# Designing a nanobody against a DUF7273 domain-containing protein

Target, a DUF7273 domain-containing protein from Caudoviricetes: MSYLTPTEHDQRWDLSSELWTVSEELAIDGKPCNAEACAQLAIAVKNGEANILLAQGLLGHYENMIGA

Starting nanobody (both chains are numbered sequentially): DVQLVESGGGLVNPGGSLRLSCAASGRTSSIIITGWFRQAPGKEREFVVAILRNGKTQDAVSLEGRFTISRDNAKNTVYLQINSLRPEDTAVYYCASTGPPDFSTWNLEEYMAYWGQGTLVTVSS

Predicted structure:
């Protein structure tokens, strides 16, 4: 079944929150398609569907897009 | 496009160590994650360890920290250090990297766009 321990649950919630913040920043920066993709990733992270390392790498990718 | 070439595989004794190399060429600036996977005979390919562009790493918990990844950006090369080798580590080891961002999957292995040919590591029994 799921490998989500209480610590992994907390990690996923924190990462999802960061992705939502970056998604909002992307929308403000005029990048609505990237904002939507980032939000979908935030949901997938929270639901245990997205790999954590992949999501961390993509978070960095999205962060680098803001203001670019 | 990115080309990946593994090297360093061979026959080693239990308890020994080995360093594998993954040389990347082509459009390497687009890589977000580089990782190592392995496939033992008769088993599914499994994740070993990966490194992000920012240097953060993560290994498979089941491997108990015996596998360490590092990167030399000047050489566009990623290394896998394997310590305390056991017969169950016998496998073909693959280097893989991400391509352009793709949102069709959230699985790390499925997300990898480029794969090397593999290098065989055999740990004698």
């Amino acid at each position: 079944m799921s490998y989500l321990t209480p610590t992994e649950h907390d990690q996923r919630w924190d990462l999802s929150s960061e992705l939502w913040t970056v998604s909002e920043e992307l929308a403000i920066d005029g990048k609505p398609c990237n904002a939507e993709a980032c939000a979908q990733l935030a949901i997938a992270v929270k639901n245990g569907e997205a790999n954590i390392l992949l999501a961390q790498g993509l978070l960095g990718h999205y962060e680098n897009m803001i203001g670019a | 496009d990115v080309q990946l070439v593994e090297s360093g595989g061979g026959l080693v004794n239990p308890g020994g160590s080995l360093r594998l190399s993954c040389a990347a060429s082509g459009r390497t600036s687009s890589i977000i994650i580089t990782g190592w996977f392995r496939q033992a005979p008769g088993k599914e390919r499994e994740f070993v360890v990966a490194i992000l562009r920012n240097g953060k790493t993560q290994d498979a918990v089941s491997l108990e920290g015996r596998f360490t990844i590092s990167r030399d950006n000047a050489k566009n090369t990623v290394y896998l250090q394997i310590n305390s080798l056991r017969p169950e580590d016998t496998a073909v080891y693959y280097c893989a990297s991400t391509g352009p961002p793709d949102f069709s999957t959230w699985n790390l292995e499925e997300y990898m766009a480029y794969w090397g040919q593999g290098t065989l590591v055999t740990v004698s029994s």

Every structure here, and every statement about binding, comes from computational prediction rather than measurement.

## CDR3 beside the target's Asn51

Round 1. What happens with Leu108Arg, in the nanobody's CDR3? The original leucine rests against Asn51, in a target loop.

Prediction: The modelled interaction gets much weaker, and the variant has no reliable docked position. A long, charged side chain probably suits this spot poorly, since the target's Leu53 and Leu54 lie nearby. The starting design remains the incumbent, the best so far, on which each substitution is made and judged.

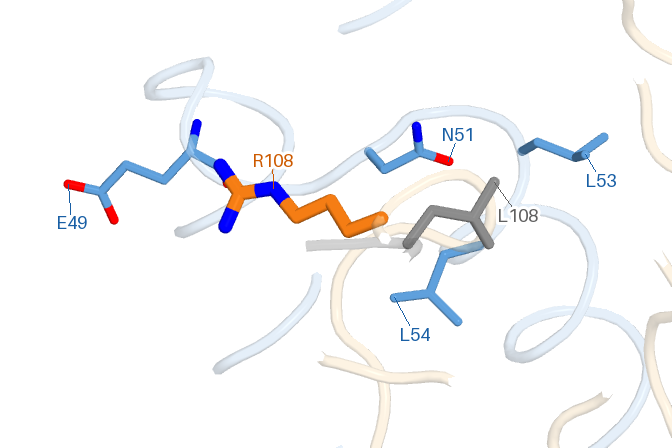
Leu108Arg laid onto the earlier pose near target Glu49, Asn51, Leu53 and Leu54, with the old side chain gray, the new one orange and the target's residues blue. In every panel, a dashed line is a polar contact in that particular model; the discussion ignores those that don't recur across predictions.

Round 2. How does Leu108Asn fare? It replaces the same leucine on target Asn51 with a neutral, polar residue of similar size.

Prediction: It is predicted to destabilize the complex severely, again leaving the docking uncertain. Charge and length therefore seem not to be the whole problem: leucine's hydrophobic character probably matters, and it stays.

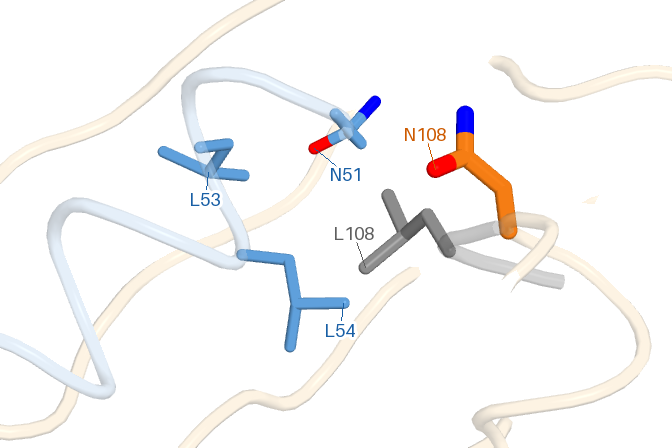
Leu108Asn laid onto the earlier pose, with target Asn51, Leu53 and Leu54.

## CDR2 against the helix

Round 3. What does Leu52Met do in CDR2? The nanobody's leucine lies against Leu53, Gln56 and Gly57 on a target helix.

Prediction: The modelled interaction gets weaker, so leucine is kept. Methionine touches the same residues, and the contacts alone do not explain the difference. A branched, less flexible side chain may simply sit better on this surface.

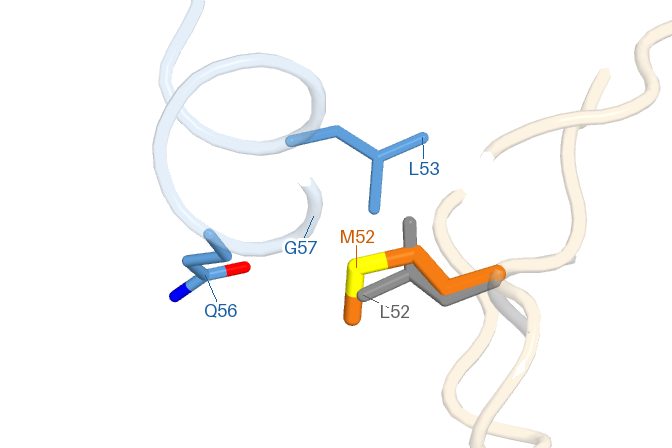
Leu52Met with target Leu53, Gln56 and Gly57.

## CDR3 across the helical face

Round 4. What follows from Trp106Tyr? This CDR3 tryptophan packs against the target's Leu41, Ala44 and Ala50, and its backbone forms a hydrogen bond with the backbone of Asn51.

Prediction: The substitution is predicted to stabilize the complex and gives a new incumbent. Tyrosine preserves both the packing and the hydrogen bond. The contacts reveal no clear cause, though a smaller aromatic ring may fit the site more comfortably.

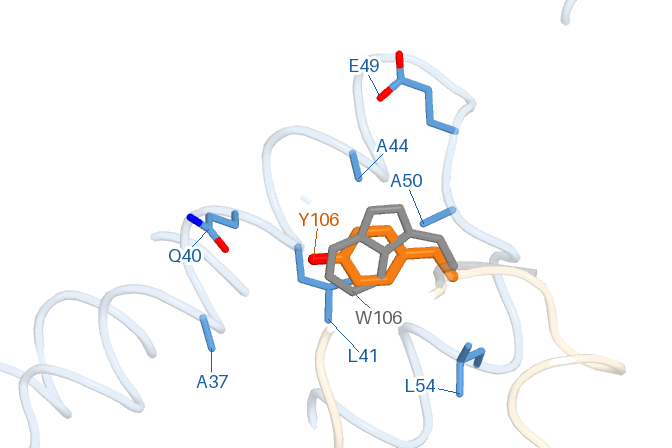
Trp106Tyr among target Ala37, Gln40, Leu41, Ala44, Glu49, Ala50 and Leu54.

Round 5. What is the effect of Tyr111Met? The tyrosine, also in CDR3, covers the target's Leu54 and Leu58.

Prediction: The modelled interaction gets far weaker, and Tyr111 stays. Methionine reaches Leu54 but not Leu58. Elsewhere, the nanobody's Pro101 picks up Leu58, while its Lys56 leaves target Gln56. A flexible chain apparently cannot replace the broad ring on this hydrophobic patch.

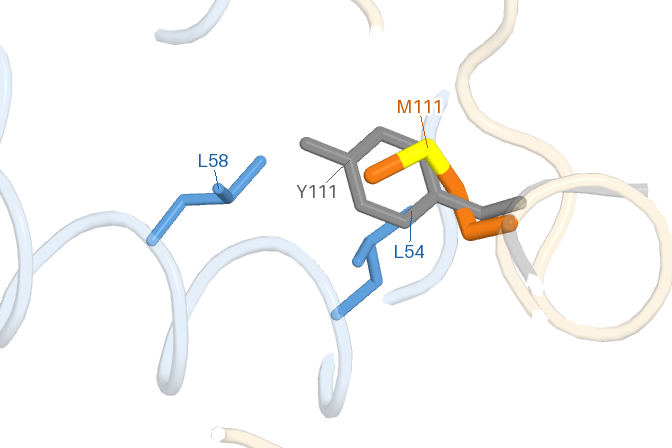
Tyr111Met with target Leu54 and Leu58.

Round 6. How does the complex respond to Phe103Leu? In the incumbent, this CDR3 phenylalanine touches Ala37 on a target helix.

Prediction: The modelled interaction gets stronger, and Leu103 is carried forward with Tyr106. Leucine keeps Ala37 and adds target Leu41, while Ile32 in CDR1 trades target His61 for Leu58. The branched side chain may nestle against the helix more closely than a flat ring does.

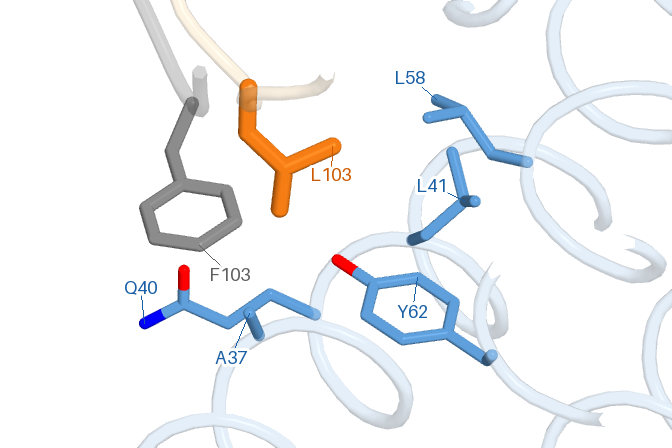
Phe103Leu among target Ala37, Gln40, Leu41, Leu58 and Tyr62.

Round 7. What comes of Pro101Gly? The CDR3 proline leans on the target's His61.

Prediction: A large destabilization of the complex is expected, so proline is retained. Glycine makes no lasting contact with the target. The nanobody's Leu103 also loses Ala37, and its Ile32 shifts from Leu58 back to His61. Proline probably both supplies a packing surface and holds the loop in shape.

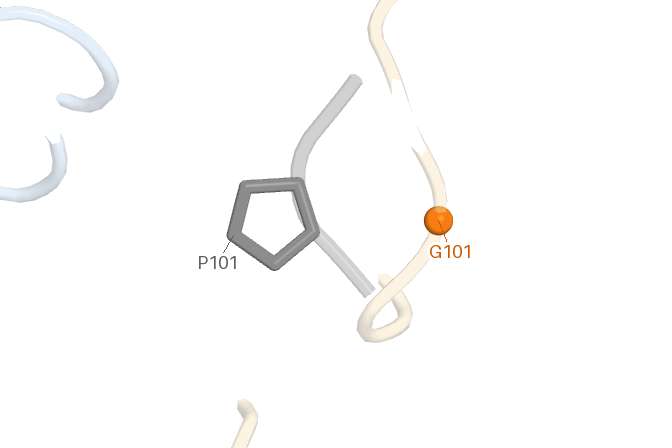
Pro101Gly with the old binder laid onto the new pose, and no target residue close enough to draw.

Round 8. What about Pro101Arg, which puts a long, charged side chain where proline meets target His61?

Prediction: The modelled interaction gets weaker, though less drastically than with glycine, and the incumbent stands. Arginine finds no stable partner on the target. On the nanobody, Leu103 moves from Ala37 to Leu58, Ile32 moves from Leu58 to His61, and Ile33 gains Gly57. Both replacements disturb other contacts, which supports a structural role for proline.

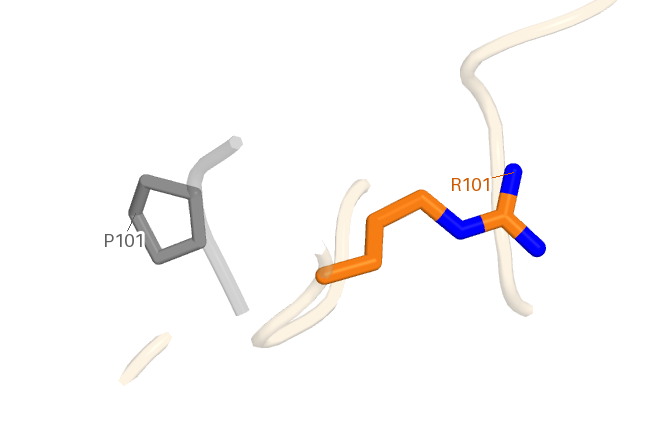
Pro101Arg with the old binder laid onto the new pose, and no target residue near enough to show.

Round 9. Where does Tyr106Leu lead? The incumbent's tyrosine contacts target Leu41, Ala44 and Ala50, with the backbone hydrogen bond to Asn51.

Prediction: Leucine is predicted to destabilize the complex sharply, and tyrosine stays. The hydrogen bond and the contacts with Leu41 and Ala50 survive, but Ala44 is lost, and the nanobody's Ile32 exchanges Leu58 for His61. Spanning this site seems to take an aromatic ring.

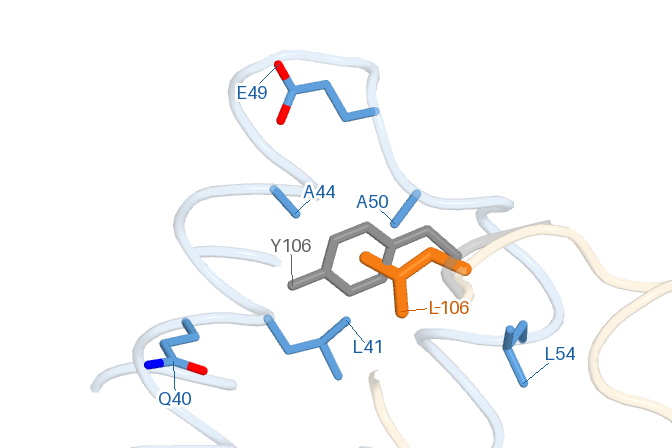
Tyr106Leu among target Gln40, Leu41, Ala44, Glu49, Ala50 and Leu54.

Round 10. What does Tyr111Leu change? In the current incumbent, the tyrosine packs against target Leu54.

Prediction: The modelled interaction gets much weaker, with no dependable binding arrangement, so the substitution is dropped. Taken with methionine, this suggests that hydrophobicity alone is insufficient and that tyrosine's shape or reach matters.

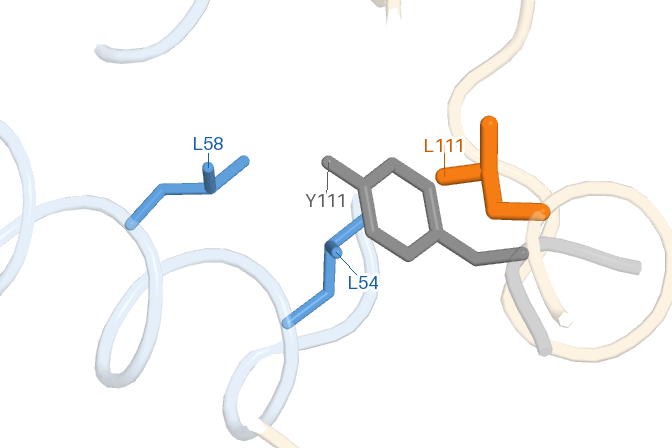
Tyr111Leu with target Leu54 and Leu58.

## CDR2 and CDR3 around the target's loop

Round 11. What happens with Ala50Lys in the nanobody's CDR2? This alanine only grazes the target's Leu53.

Prediction: Lysine is predicted to destabilize the complex greatly, and the variant cannot be docked with confidence. Alanine stays. A residue with little contact can still be constrained: there may be no room here for a long side chain, particularly a charged one beside hydrophobic target residues.

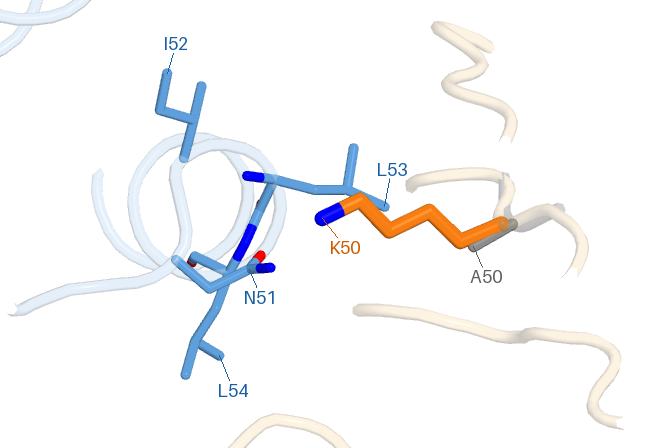
Ala50Lys laid onto the earlier pose, with target Asn51, Ile52, Leu53 and Leu54.

Round 12. How does Tyr106Arg fare? It replaces the CDR3 residue that packs on target Leu41, Ala44 and Ala50 and hydrogen-bonds through its backbone to Asn51.

Prediction: The modelled interaction gets far weaker, no convincing pose emerges, and tyrosine is kept. Although target Glu49 is nearby, a positive charge probably cannot make up for losing a ring on this largely nonpolar surface.

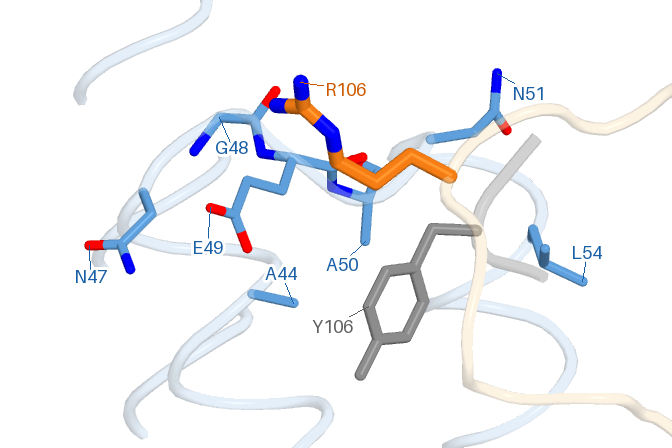
Tyr106Arg laid onto the earlier pose, with target Ala44, Asn47, Gly48, Glu49, Ala50, Asn51 and Leu54.

Round 13. What is the effect of Leu108Asp, a negative charge in place of the CDR3 leucine on target Asn51?

Prediction: Severe destabilization of the complex is expected, with the docking unresolved. Leucine remains. Positive, neutral and negative polar residues have now all fared badly here, which points to a need for nonpolar packing.

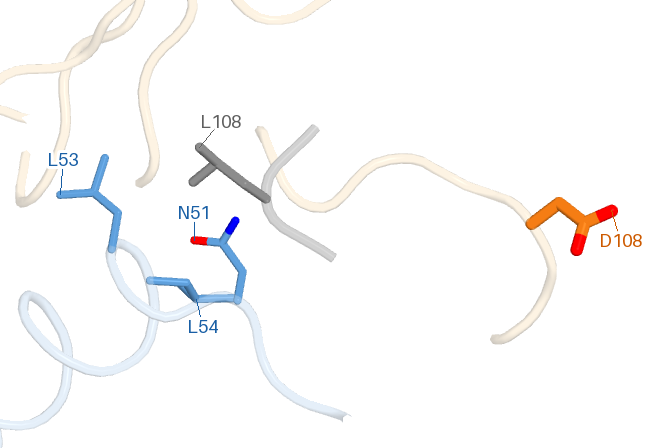
Leu108Asp laid onto the earlier pose, with target Asn51, Leu53 and Leu54.

Round 14. What does Ala50Pro do to the nanobody? Again the residue replaced is the CDR2 alanine that brushes target Leu53.

Prediction: The modelled interaction gets much weaker and lacks a trustworthy pose, so alanine is retained. Proline is compact, but it restricts the backbone and removes an amide hydrogen, which could distort the base of CDR2. The position seems to need both a small side chain and an ordinary backbone.

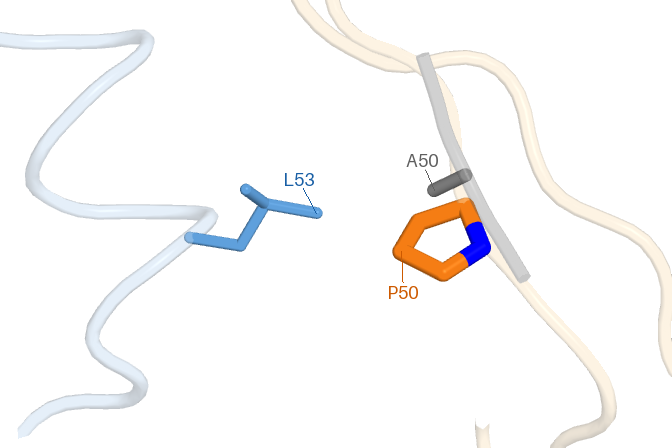
Ala50Pro with target Leu53.

## CDR3 near the target's Leu54 and Leu58

Round 15. What follows from Asp102Glu? This CDR3 aspartate makes only marginal contact with target Leu58.

Prediction: The substitution is predicted to stabilize the complex, and it joins Leu103 and Tyr106 in the incumbent. Glutamate has no consistent contact with the target, so contacts do not account for the gain. The longer side chain might carry its charge farther from the hydrophobic surface, or suit the loop's shape better.

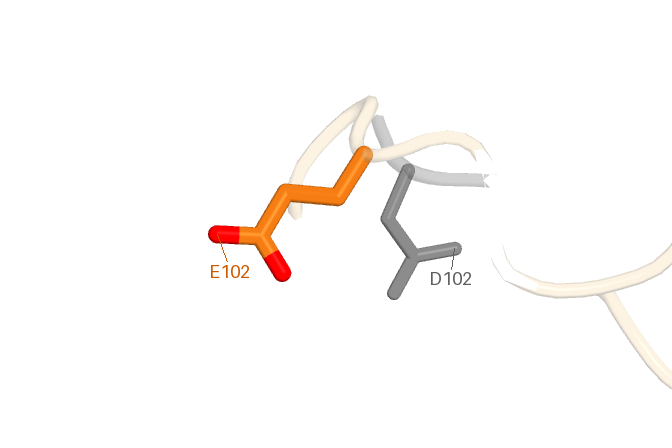
Asp102Glu, with no target residue close enough to draw.

Round 16. How does the complex respond to Tyr111Asn? A small polar residue replaces the tyrosine resting on target Leu54.

Prediction: The modelled interaction gets far weaker, and the incumbent is unchanged. Asparagine still touches Leu54, but the nanobody's Lys56 loses Gln56, its Leu103 loses Ala37, and its Ile32 slips from Leu58 to His61. These scattered changes suggest that the tyrosine ring helps seat the whole binder.

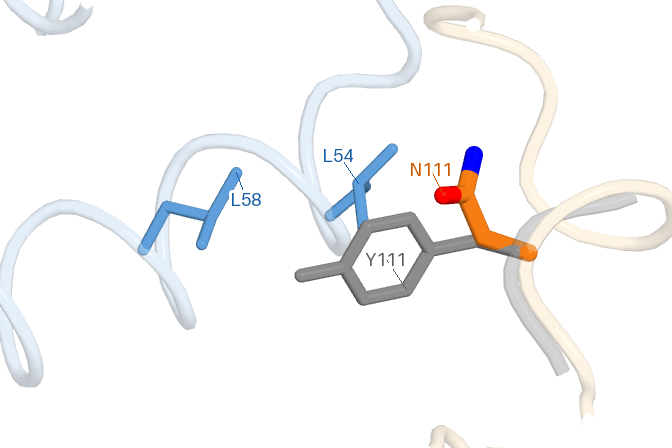
Tyr111Asn with target Leu54 and Leu58.

## The resulting interface

The best design overall carries Asp102Glu + Phe103Leu + Trp106Tyr. Its modelled interaction is much stronger than the starting design's, and its interface is predicted with confidence.

Final nanobody: DVQLVESGGGLVNPGGSLRLSCAASGRTSSIIITGWFRQAPGKEREFVVAILRNGKTQDAVSLEGRFTISRDNAKNTVYLQINSLRPEDTAVYYCASTGPPELSTYNLEEYMAYWGQGTLVTVSS

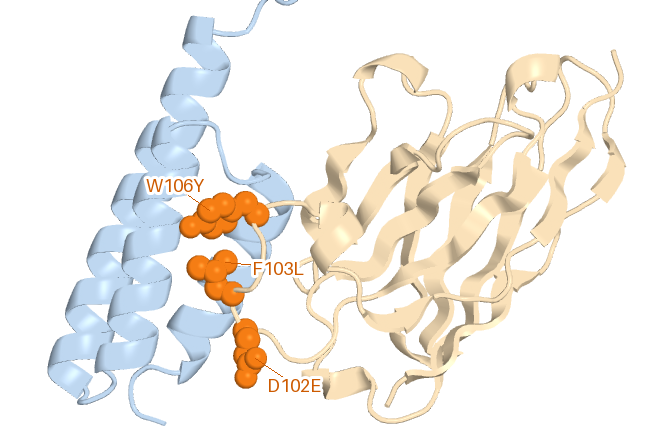
The whole final complex, with the target pale blue, the binder pale orange and the side chains that differ from the start as orange spheres.

## What this target wants from a binder

The predictions favor largely hydrophobic packing across the target's helices and the adjoining loop. In CDR3, they prefer tyrosine at 106, which in the final design contacts target Leu41, Ala44, Glu49 and Ala50 and makes a backbone hydrogen bond with Asn51. They also favor Tyr111 on target Leu54, Leu108 on Asn51, the branched Leu103 on Ala37 and Leu41, and the rigid Pro101 on His61. Glutamate is preferred to aspartate at 102, for reasons that remain unclear.

In CDR2, the predictions favor a small alanine at 50 and leucine over methionine at 52, against target Leu53, Gln56 and Gly57. The nanobody's Ile32, Ile33, Lys56 and Gln58 contact the same helix, but were never varied, so their preferences are unknown.

The models argue against non-aromatic residues at 106 and 111, polar or charged residues at 108, glycine or arginine at 101, and lysine or proline at 50. The substitutions they favor are modest ones, which adjust size or shape while keeping a residue aromatic, hydrophobic or acidic as before.